# Mutating a nanobody against ribonuclease VapC

The target was ribonuclease VapC from the Terrabacteria group: MADLLVDTDVFVDHLRGHRSLTVGSDRLFYSTITRAELFAGRATQEDAVRLLLSPFAEVGVDRAIAERAGRLRRELAILLPDALIAATALERQLTLVTRNVGDFAPIPDLAVRQPD

The starting nanobody, numbered sequentially along its chain, was: QVQLVESGGGSVQAGGSLRLSCAASGSTLSDYIVGWFRQAPGKEREGVAALIVGVEFKYYADSVKGRFTVSLDNAKNTVYLQMNSLKPEDTALYYCAAARAGGAPILHYDEFDYWGQGTQVTVSA

Predicted structure:
């Protein structure tokens, strides 16, 4: 089974009461970029965000991820948060789970799947 | 410490429905992930669905997507598994399990600390 990096939009959809995640025996990860984006939400309940993220493994942005993200942004003109999330998935060999599959489609070698 | 008791198992024809219950005592489930697992004869135990109780985040295995629904009744401290459109391959001993929030991976049985005794589900063709 693939190890999964769950994108911010999946968590945002849930916090608005809408979605579940379909998984197998997969291991579940998120980026510190996603934590930042969730904490930036207008009506953020911080304890709910902490609880929601608690069963997932967190991946920080290290030098390799940051440098790859910079190259992705430069070469493909994608927004920096998306570039950082994609670089995290590529550097850690994770499959990205997102509803925004089109936003990541130009990125070579990135495995992408929808949450349901 | 939490104790878990499953109920609601039984026999049903293919296409039928059952609802399993996982009643918890000893602690409220608000700090727990509750998972449903199943084990068919000769097979390894596999995760079916899970719920992060405090925020009601739900997870489903591909094999049950769209057919099974997990839910919570806070007042009864009970988690349910609604199983619709049952197939013979759903035949198994079904367990509920609990882990403290903060554990991963979410559908892997090794990460769950508290287990019920199981309830049998049999689906005939």
């Amino acid at each position: 089974m693939a190890d999964l990096l769950v994108d911010t939009d999946v968590f945002v959809d849930h916090l608005r009461g809408h979605r579940s995640l379909t998984v197998g025996s997969d291991r579940l990860f998120y980026s510190t970029i996603t934590r930042a984006e969730l904490f930036a939400g207008r009506a953020t309940q911080e304890d709910a965000v902490r609880l929601l993220l608690s069963p997932f493994a967190e991946v920080g942005v290290d030098r390799a991820i940051a440098e790859r993200a910079g190259r992705l942004r430069r070469e493909l003109a994608i927004l920096l948060p998306d570039a950082l999330i994609a670089a995290t998935a590529l550097e850690r060999q994770l499959t990205l789970v997102t509803r925004n599959v089109g936003d990541f489609a130009p990125i070579p070698d990135l495995a992408v799947r929808q949450p349901d | 410490q939490v104790q878990l008791v499953e109920s609601g198992g039984g026999s049903v024809q293919a296409g039928g429905s059952l609802r399993l219950s996982c009643a918890a005592s000893g602690s409220t489930l608000s700090d727990y992930i509750v998972g449903w697992f199943r084990q068919a004869p000769g097979k390894e135990r596999e995760g079916v669905a899970a719920l992060i109780v405090g925020v009601e985040f739900k997870y489903y295995a591909d094999s049950v997507k769209g057919r099974f629904t997990v839910s919570l009744d806070n007042a009864k401290n009970t988690v349910y598994l609604q199983m619709n459109s049952l197939k013979p391959e759903d035949t198994a001993l079904y367990y509920c399990a609990a882990a403290r929030a903060g554990g991963a991976p979410i559908l892997h049985y090794d990460e769950f600390d508290y287990w019920g005794q199981g309830t049998q589900v049999t689906v005939s063709a």

All structures and binding effects here were computed, so experiments might show something different.

## Alanine 101 to asparagine and glycine 102 to valine

This mutant was compared with the starting design, and its predicted binding was worse. The original CDR3 residues only grazed target Leu51, Ser54 and Pro55, and the mutant had no reliable pose. Larger side chains may have disturbed the loop, but neither mutation was tested alone.

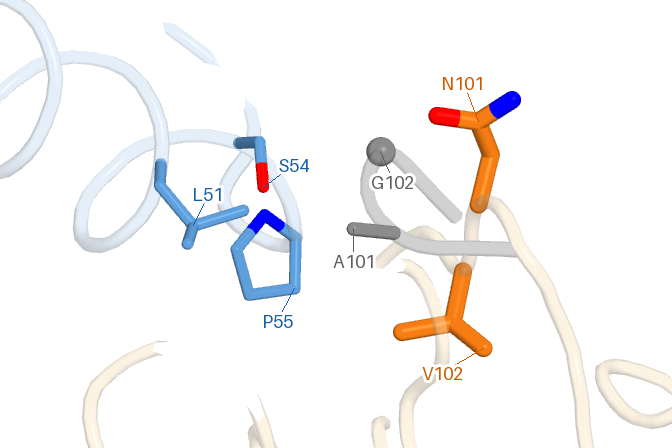
Alanine 101 to asparagine and glycine 102 to valine, overlaid on the earlier pose near target Leu51, Ser54 and Pro55, with old side chains gray, new ones orange and target residues blue. In every panel, a dashed line is a polar contact in that particular model; the text follows the consensus of the predictions, so the two can differ.

## Phenylalanine 57 to tyrosine and tyrosine 59 to leucine

Modelled binding moved downward after these CDR2 mutations. Phe57 had rested against target Phe11, His14, Leu21 and Leu52, and Tyr59 against target Leu21, Val23, Leu28 and Phe56. The mutant could not be placed confidently. Adding a hydroxyl or removing a ring may have spoiled the fit to this largely hydrophobic surface.

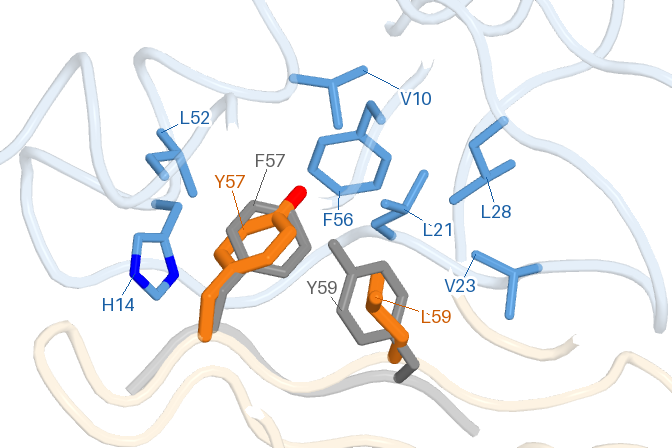
Phenylalanine 57 to tyrosine and tyrosine 59 to leucine, near target His14, Leu21, Val23 and Leu28.

## Leucine 107 to histidine

This CDR3 mutation was predicted to be detrimental. Leu107 had lain against target Val23 and Gly24, whereas histidine left the pose uncertain. A polar ring probably suited that nonpolar spot less well.

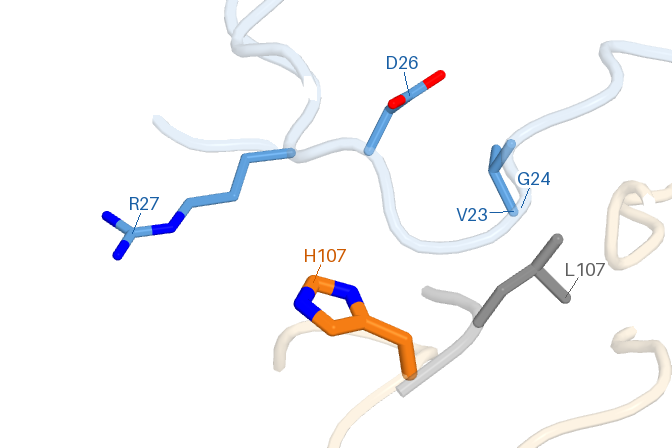
Leucine 107 to histidine, near target Val23 and Gly24.

## Isoleucine 52 to leucine and proline 105 to arginine

With these mutations, the nanobody was expected to bind far more tightly, and it became the running best. In CDR2, Ile52 had touched only target Pro55, while leucine also reached target Leu51 and Leu52. In CDR3, arginine kept proline's contact with target Arg27. Neighboring Ala104 gained contact with that arginine and a backbone hydrogen bond to target Leu28. Fuller hydrophobic packing and a more adaptable loop could both have helped.

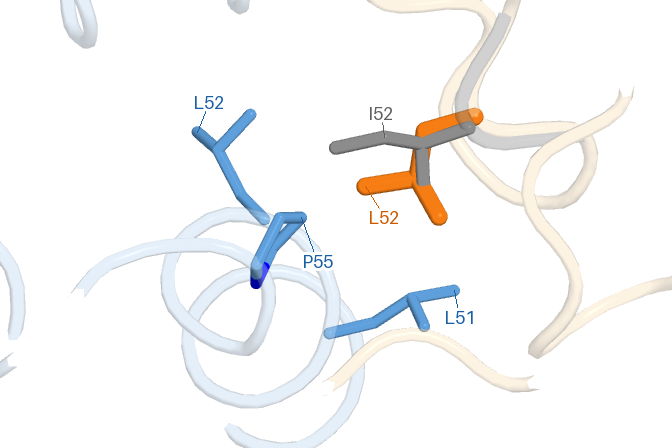
Isoleucine 52 to leucine, near target Leu51, Leu52 and Pro55.

## Tyrosine 59 to glycine

Predicted affinity was sharply lowered relative to the running best. Glycine removed the ring covering target Leu21, Val23 and Leu28, and no dependable pose remained. This suggested that the ring was an anchor.

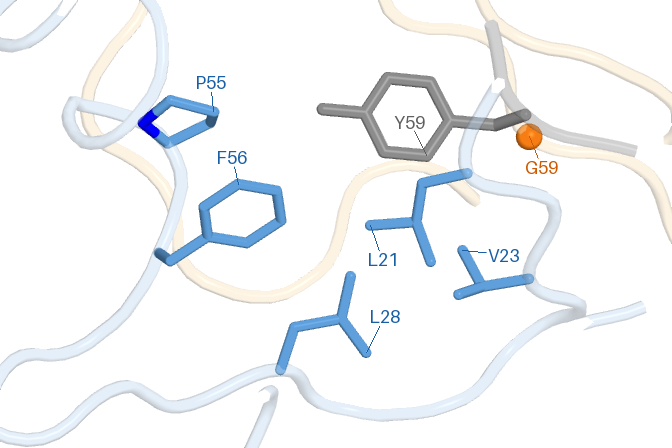
Tyrosine 59 to glycine, near target Leu21, Val23 and Leu28.

## Lysine 58 to serine and histidine 108 to arginine

This mutant's computed binding was judged worse than the running best's. Serine in CDR2 preserved lysine's backbone hydrogen bond to target Leu21, and arginine in CDR3 settled against target Ser25, which histidine had only brushed. These contacts did not explain the decline.

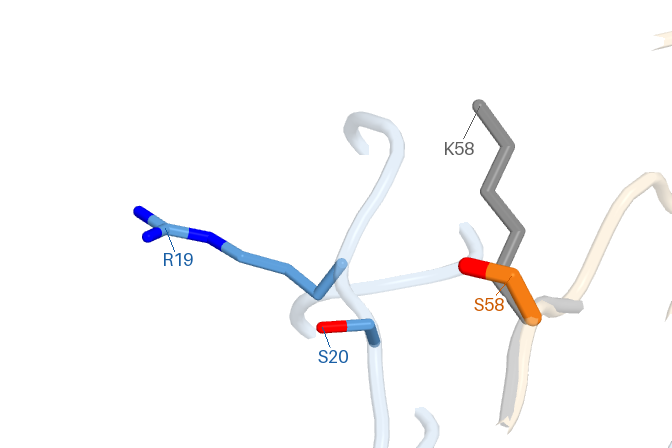
Lysine 58 to serine, near target Arg19 and Ser20.

## Leucine 52 to arginine and glycine 54 to serine

Modelled binding fell steeply after these CDR2 mutations, and the pose became uncertain. The nanobody's Leu52 had nestled against target Leu51, Leu52 and Pro55, while Gly54 skimmed target Leu51. Burying a charge there would plausibly be costly, although serine may have contributed.

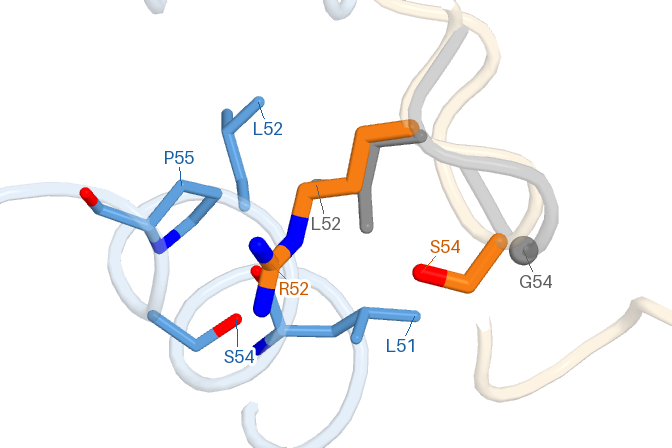
Leucine 52 to arginine and glycine 54 to serine, overlaid on the earlier pose near target Leu51, Leu52 and Pro55.

## Glycine 103 to proline

This CDR3 mutation was predicted to be beneficial and was carried forward. Glycine had hardly reached target Pro55, whereas proline met target Phe56 and Ala57. Ala104 switched its backbone hydrogen bond from target Leu28 to Pro55 and left target Arg27, while Phe57 lost contact with target Phe56. Proline restricts the backbone, so it may have steadied the loop while adding nonpolar contact.

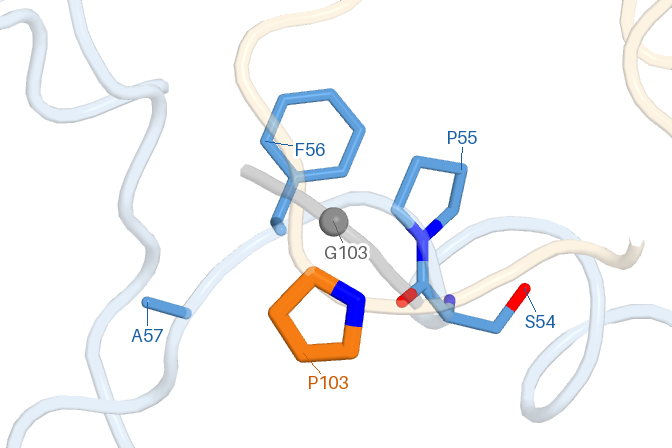
Glycine 103 to proline, near target Pro55, Phe56 and Ala57.

## Tyrosine 59 to tryptophan and isoleucine 106 to leucine

This mutant was expected to bind far less tightly than the running best. Tryptophan kept target Leu21 and Val23 but lost Leu28, while leucine in CDR3 kept target Leu28 and added Pro55. Phe57 regained target Phe56, but Lys58, Pro103 and Arg105 lost target Ser20, Ala57 and Ser25, respectively. Reshaping two residues that shared target Leu28 may have unsettled both loops.

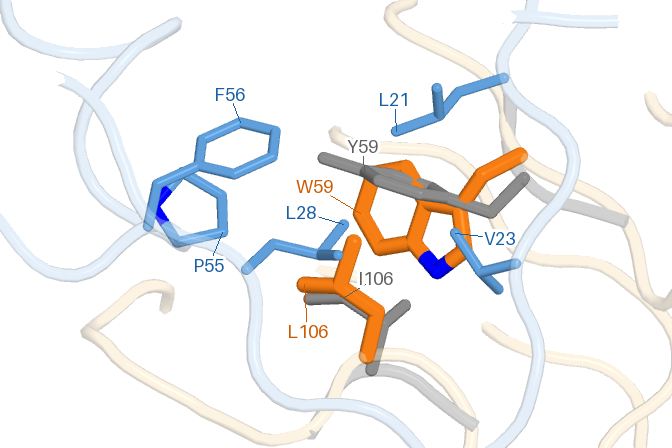
Tyrosine 59 to tryptophan and isoleucine 106 to leucine, near target Val23, Leu28 and Pro55.

## Aspartate 31 to glutamate and phenylalanine 57 to tyrosine

Computed affinity was greatly lowered. In CDR1, glutamate lost aspartate's faint contact with target Leu51. Tyrosine hydrogen-bonded to target His14 but traded target Leu21 for Phe56. Ala104 regained its bond to target Leu28, while Pro103 lost target Phe56 and Ala57, and Lys58 lost target Ser20. The new hydrogen bonds apparently did not repay the lost packing.

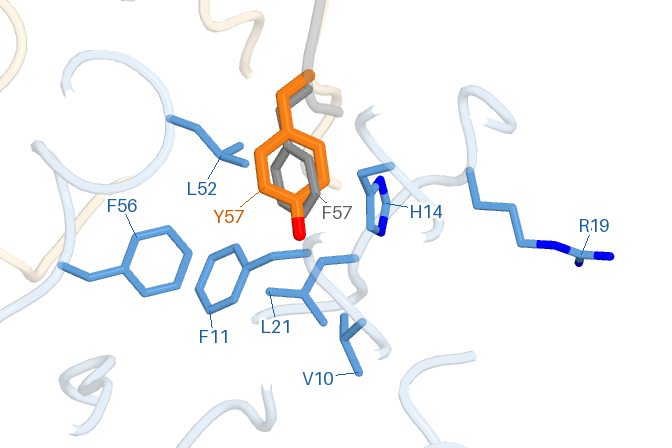
Phenylalanine 57 to tyrosine, near target His14, Leu21 and Phe56.

## Aspartate 31 to methionine and tyrosine 59 to tryptophan

Predicted binding was worse than for the running best. Methionine made fuller contact with target Leu51, and tryptophan added target Pro55 and Phe56 to tyrosine's partners. Target Phe56 also gained the nanobody's Phe57 but lost its Pro103. Both tryptophan 59 mutants thus cost Pro103 a contact, hinting that the larger ring interfered with CDR3.

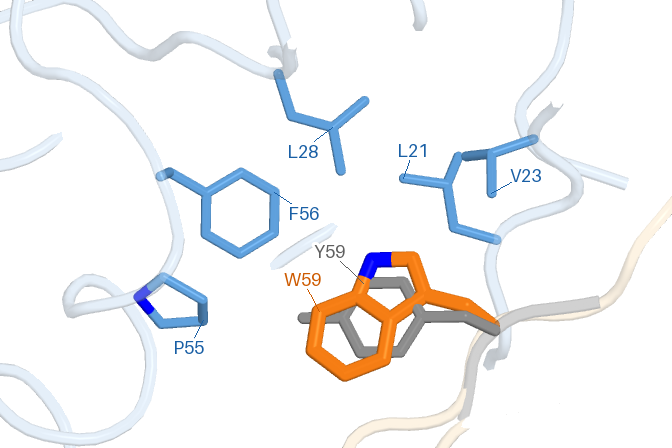
Tyrosine 59 to tryptophan, near target Leu28, Pro55 and Phe56.

## Isoleucine 33 to leucine

Modelled binding dropped a long way. Ile33 in CDR1 had pressed against target Pro55, but leucine held no steady contact, and Arg105 lost target Ser25. Since these side chains are isomers, the position of the branch probably mattered.

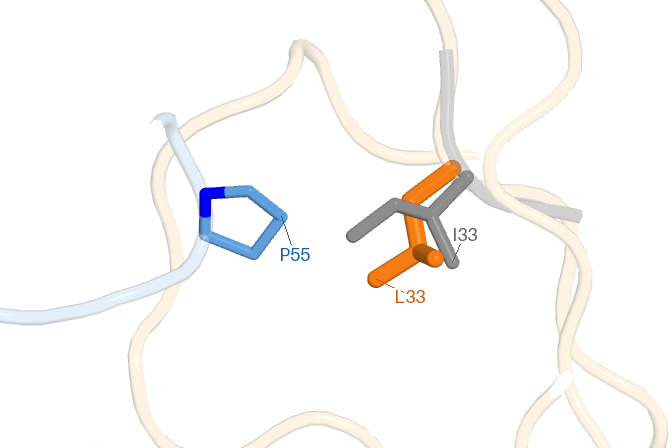
Isoleucine 33 to leucine, near target Pro55.

## Phenylalanine 57 to tryptophan

This mutation was predicted to be strongly detrimental. Tryptophan retained target His14, Leu21 and Leu52, added Val10, Phe11 and Phe56, and hydrogen-bonded to the target's Arg19 backbone. Lys58, however, lost target Ser20. The richer contacts did not account for the result, though the larger ring may have strained the fit.

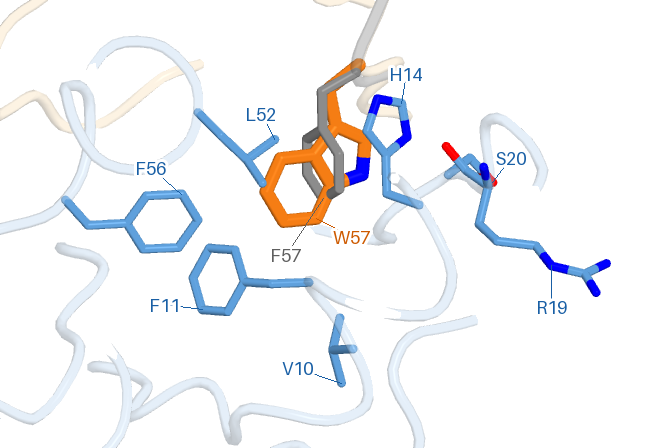
Phenylalanine 57 to tryptophan, near target Val10, Phe11, His14 and Arg19.

## Phenylalanine 57 to isoleucine and glycine 102 to isoleucine

The mutant was expected to bind much less tightly and had no trustworthy pose. It gave up the flat ring against target His14, Leu21 and Leu52, and placed a branched side chain where glycine had skirted target Ser54 and Pro55. Either could have been responsible.

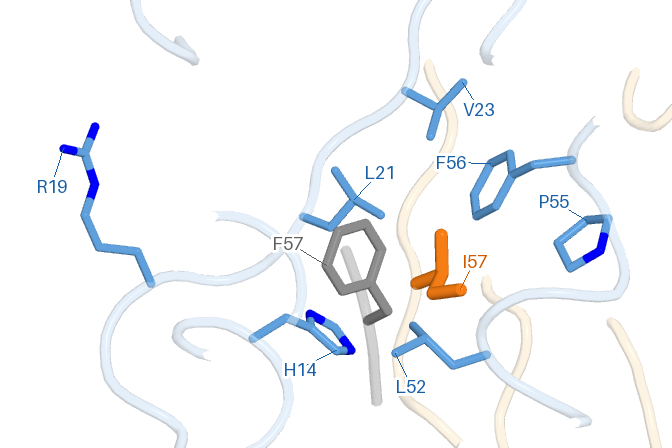
Phenylalanine 57 to isoleucine, near target His14, Leu21 and Leu52.

## Isoleucine 33 to glycine and glycine 54 to lysine

Predicted affinity was markedly lowered, and the binding pose was unresolved. One mutation removed the side chain resting on target Pro55, and the other introduced a charge beside target Leu51. Both plausibly conflicted with this nonpolar patch.

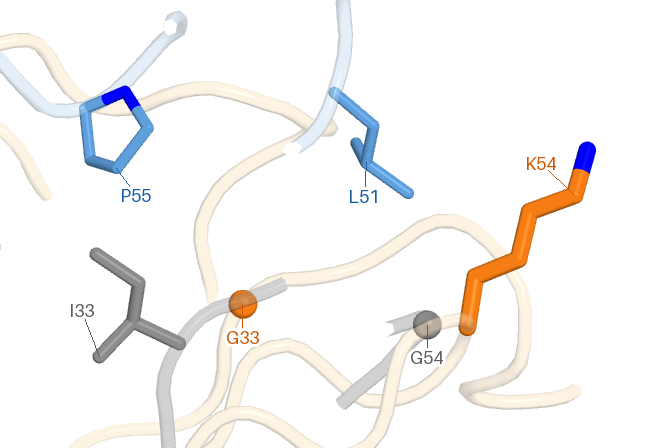
Isoleucine 33 to glycine and glycine 54 to lysine, near target Leu51 and Pro55.

## Glycine 54 to serine and proline 103 to asparagine

Computed binding was judged far worse. Serine leaned on target Leu51, but asparagine lost proline's hold on target Phe56 and Ala57. Although Tyr59 gained target Phe56, the nanobody's Leu52, Val55 and Lys58 lost target Leu51, Ala48 and Ser20, respectively. Serine may have displaced its neighbors while asparagine loosened CDR3.

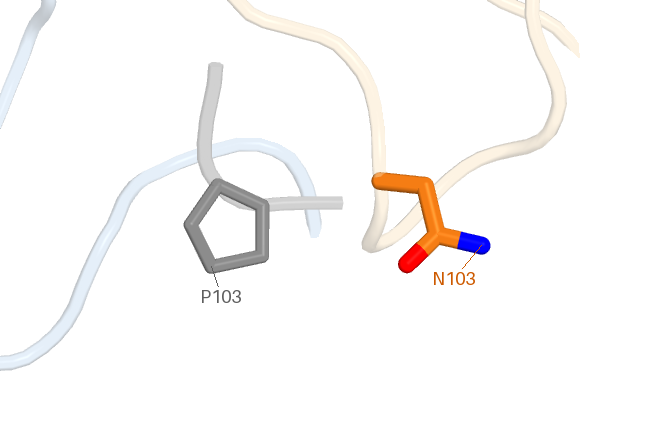
Proline 103 to asparagine, with the earlier binder overlaid on the new pose and no target residue close enough to show.

## Aspartate 31 to asparagine and valine 55 to isoleucine

Modelled binding moved far downward, leaving no credible pose. Asp31 had been peripheral, but Val55 in CDR2 had fitted against target Ala48, Leu51 and Leu52, with a backbone hydrogen bond to target His14. Isoleucine may have overfilled that space, though it was not tested alone.

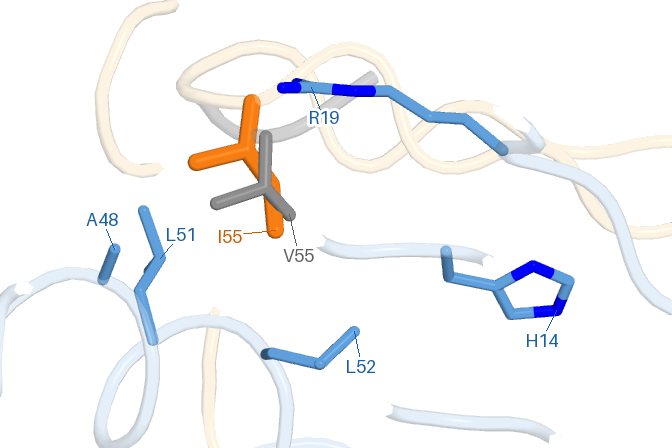
Valine 55 to isoleucine, near target His14, Ala48, Leu51 and Leu52.

## Glycine 102 to arginine and histidine 108 to arginine

These CDR3 mutations were predicted to be beneficial and were kept. Arg102, like glycine, only grazed target Ser54 and Pro55, while Arg108 made firmer contact with target Ser25. Arg108 had also appeared in the unfavorable serine 58 mutant, so its own contribution remained unclear. Attraction to the target's acidic residues was possible, but no new salt bridge supported that explanation.

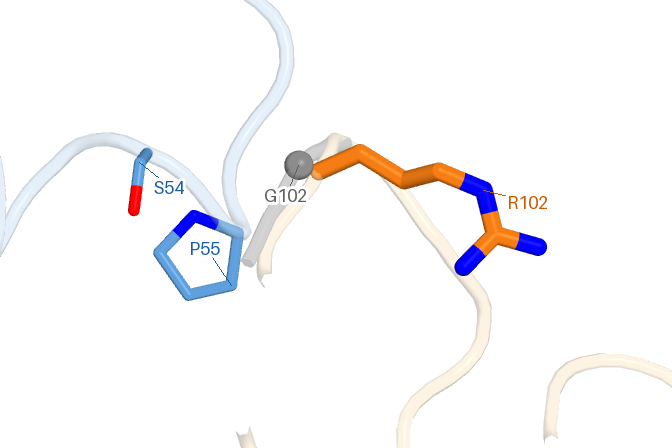
Glycine 102 to arginine, near target Ser54 and Pro55.

## The resulting design

The overall best carried isoleucine 52 to leucine, glycine 102 to arginine, glycine 103 to proline, proline 105 to arginine and histidine 108 to arginine. It had a confidently modelled interface and far better predicted binding than the start.

Its sequence was: QVQLVESGGGSVQAGGSLRLSCAASGSTLSDYIVGWFRQAPGKEREGVAALLVGVEFKYYADSVKGRFTVSLDNAKNTVYLQMNSLKPEDTALYYCAAARARPARILRYDEFDYWGQGTQVTVSA

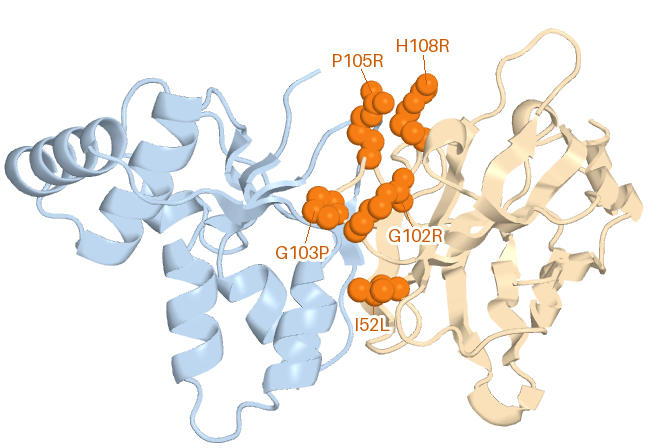
The final complex, with the target pale blue, the nanobody pale orange and side chains differing from the start as orange spheres.

## What the predictions favored

The predictions favored closely fitted hydrophobic side chains. The nanobody's Ile33, Leu52 and Val55 covered the target patch formed by Ala48, Leu51, Leu52 and Pro55. Its Phe57 and Tyr59 supplied aromatic rings across target His14, Leu21, Val23, Leu28 and Leu52. Backbone hydrogen bonds from Lys58 and framework Tyr60 held the target around Leu21 and Val23, while framework Lys65 met target Thr22 and Asp116. Positions 60 and 65 were never varied.

In CDR3, the predictions favored proline at 103, with Ala104 bonded to the target's Pro55 backbone and aliphatic Ile106 and Leu107 against target Leu28 and Val23. Arginines were accommodated at 102, 105 and 108, although Arg105 sat near the like charge of target Arg27.

The clearest things to avoid were glycine at 59, tryptophan at 57, leucine at 33 and histidine at 107. Paired mutations also argued, less directly, against charge at 52, other replacements at 57 and 59, and extra bulk at 54 or 55. Against this target, additional contacts alone did not ensure better predicted binding.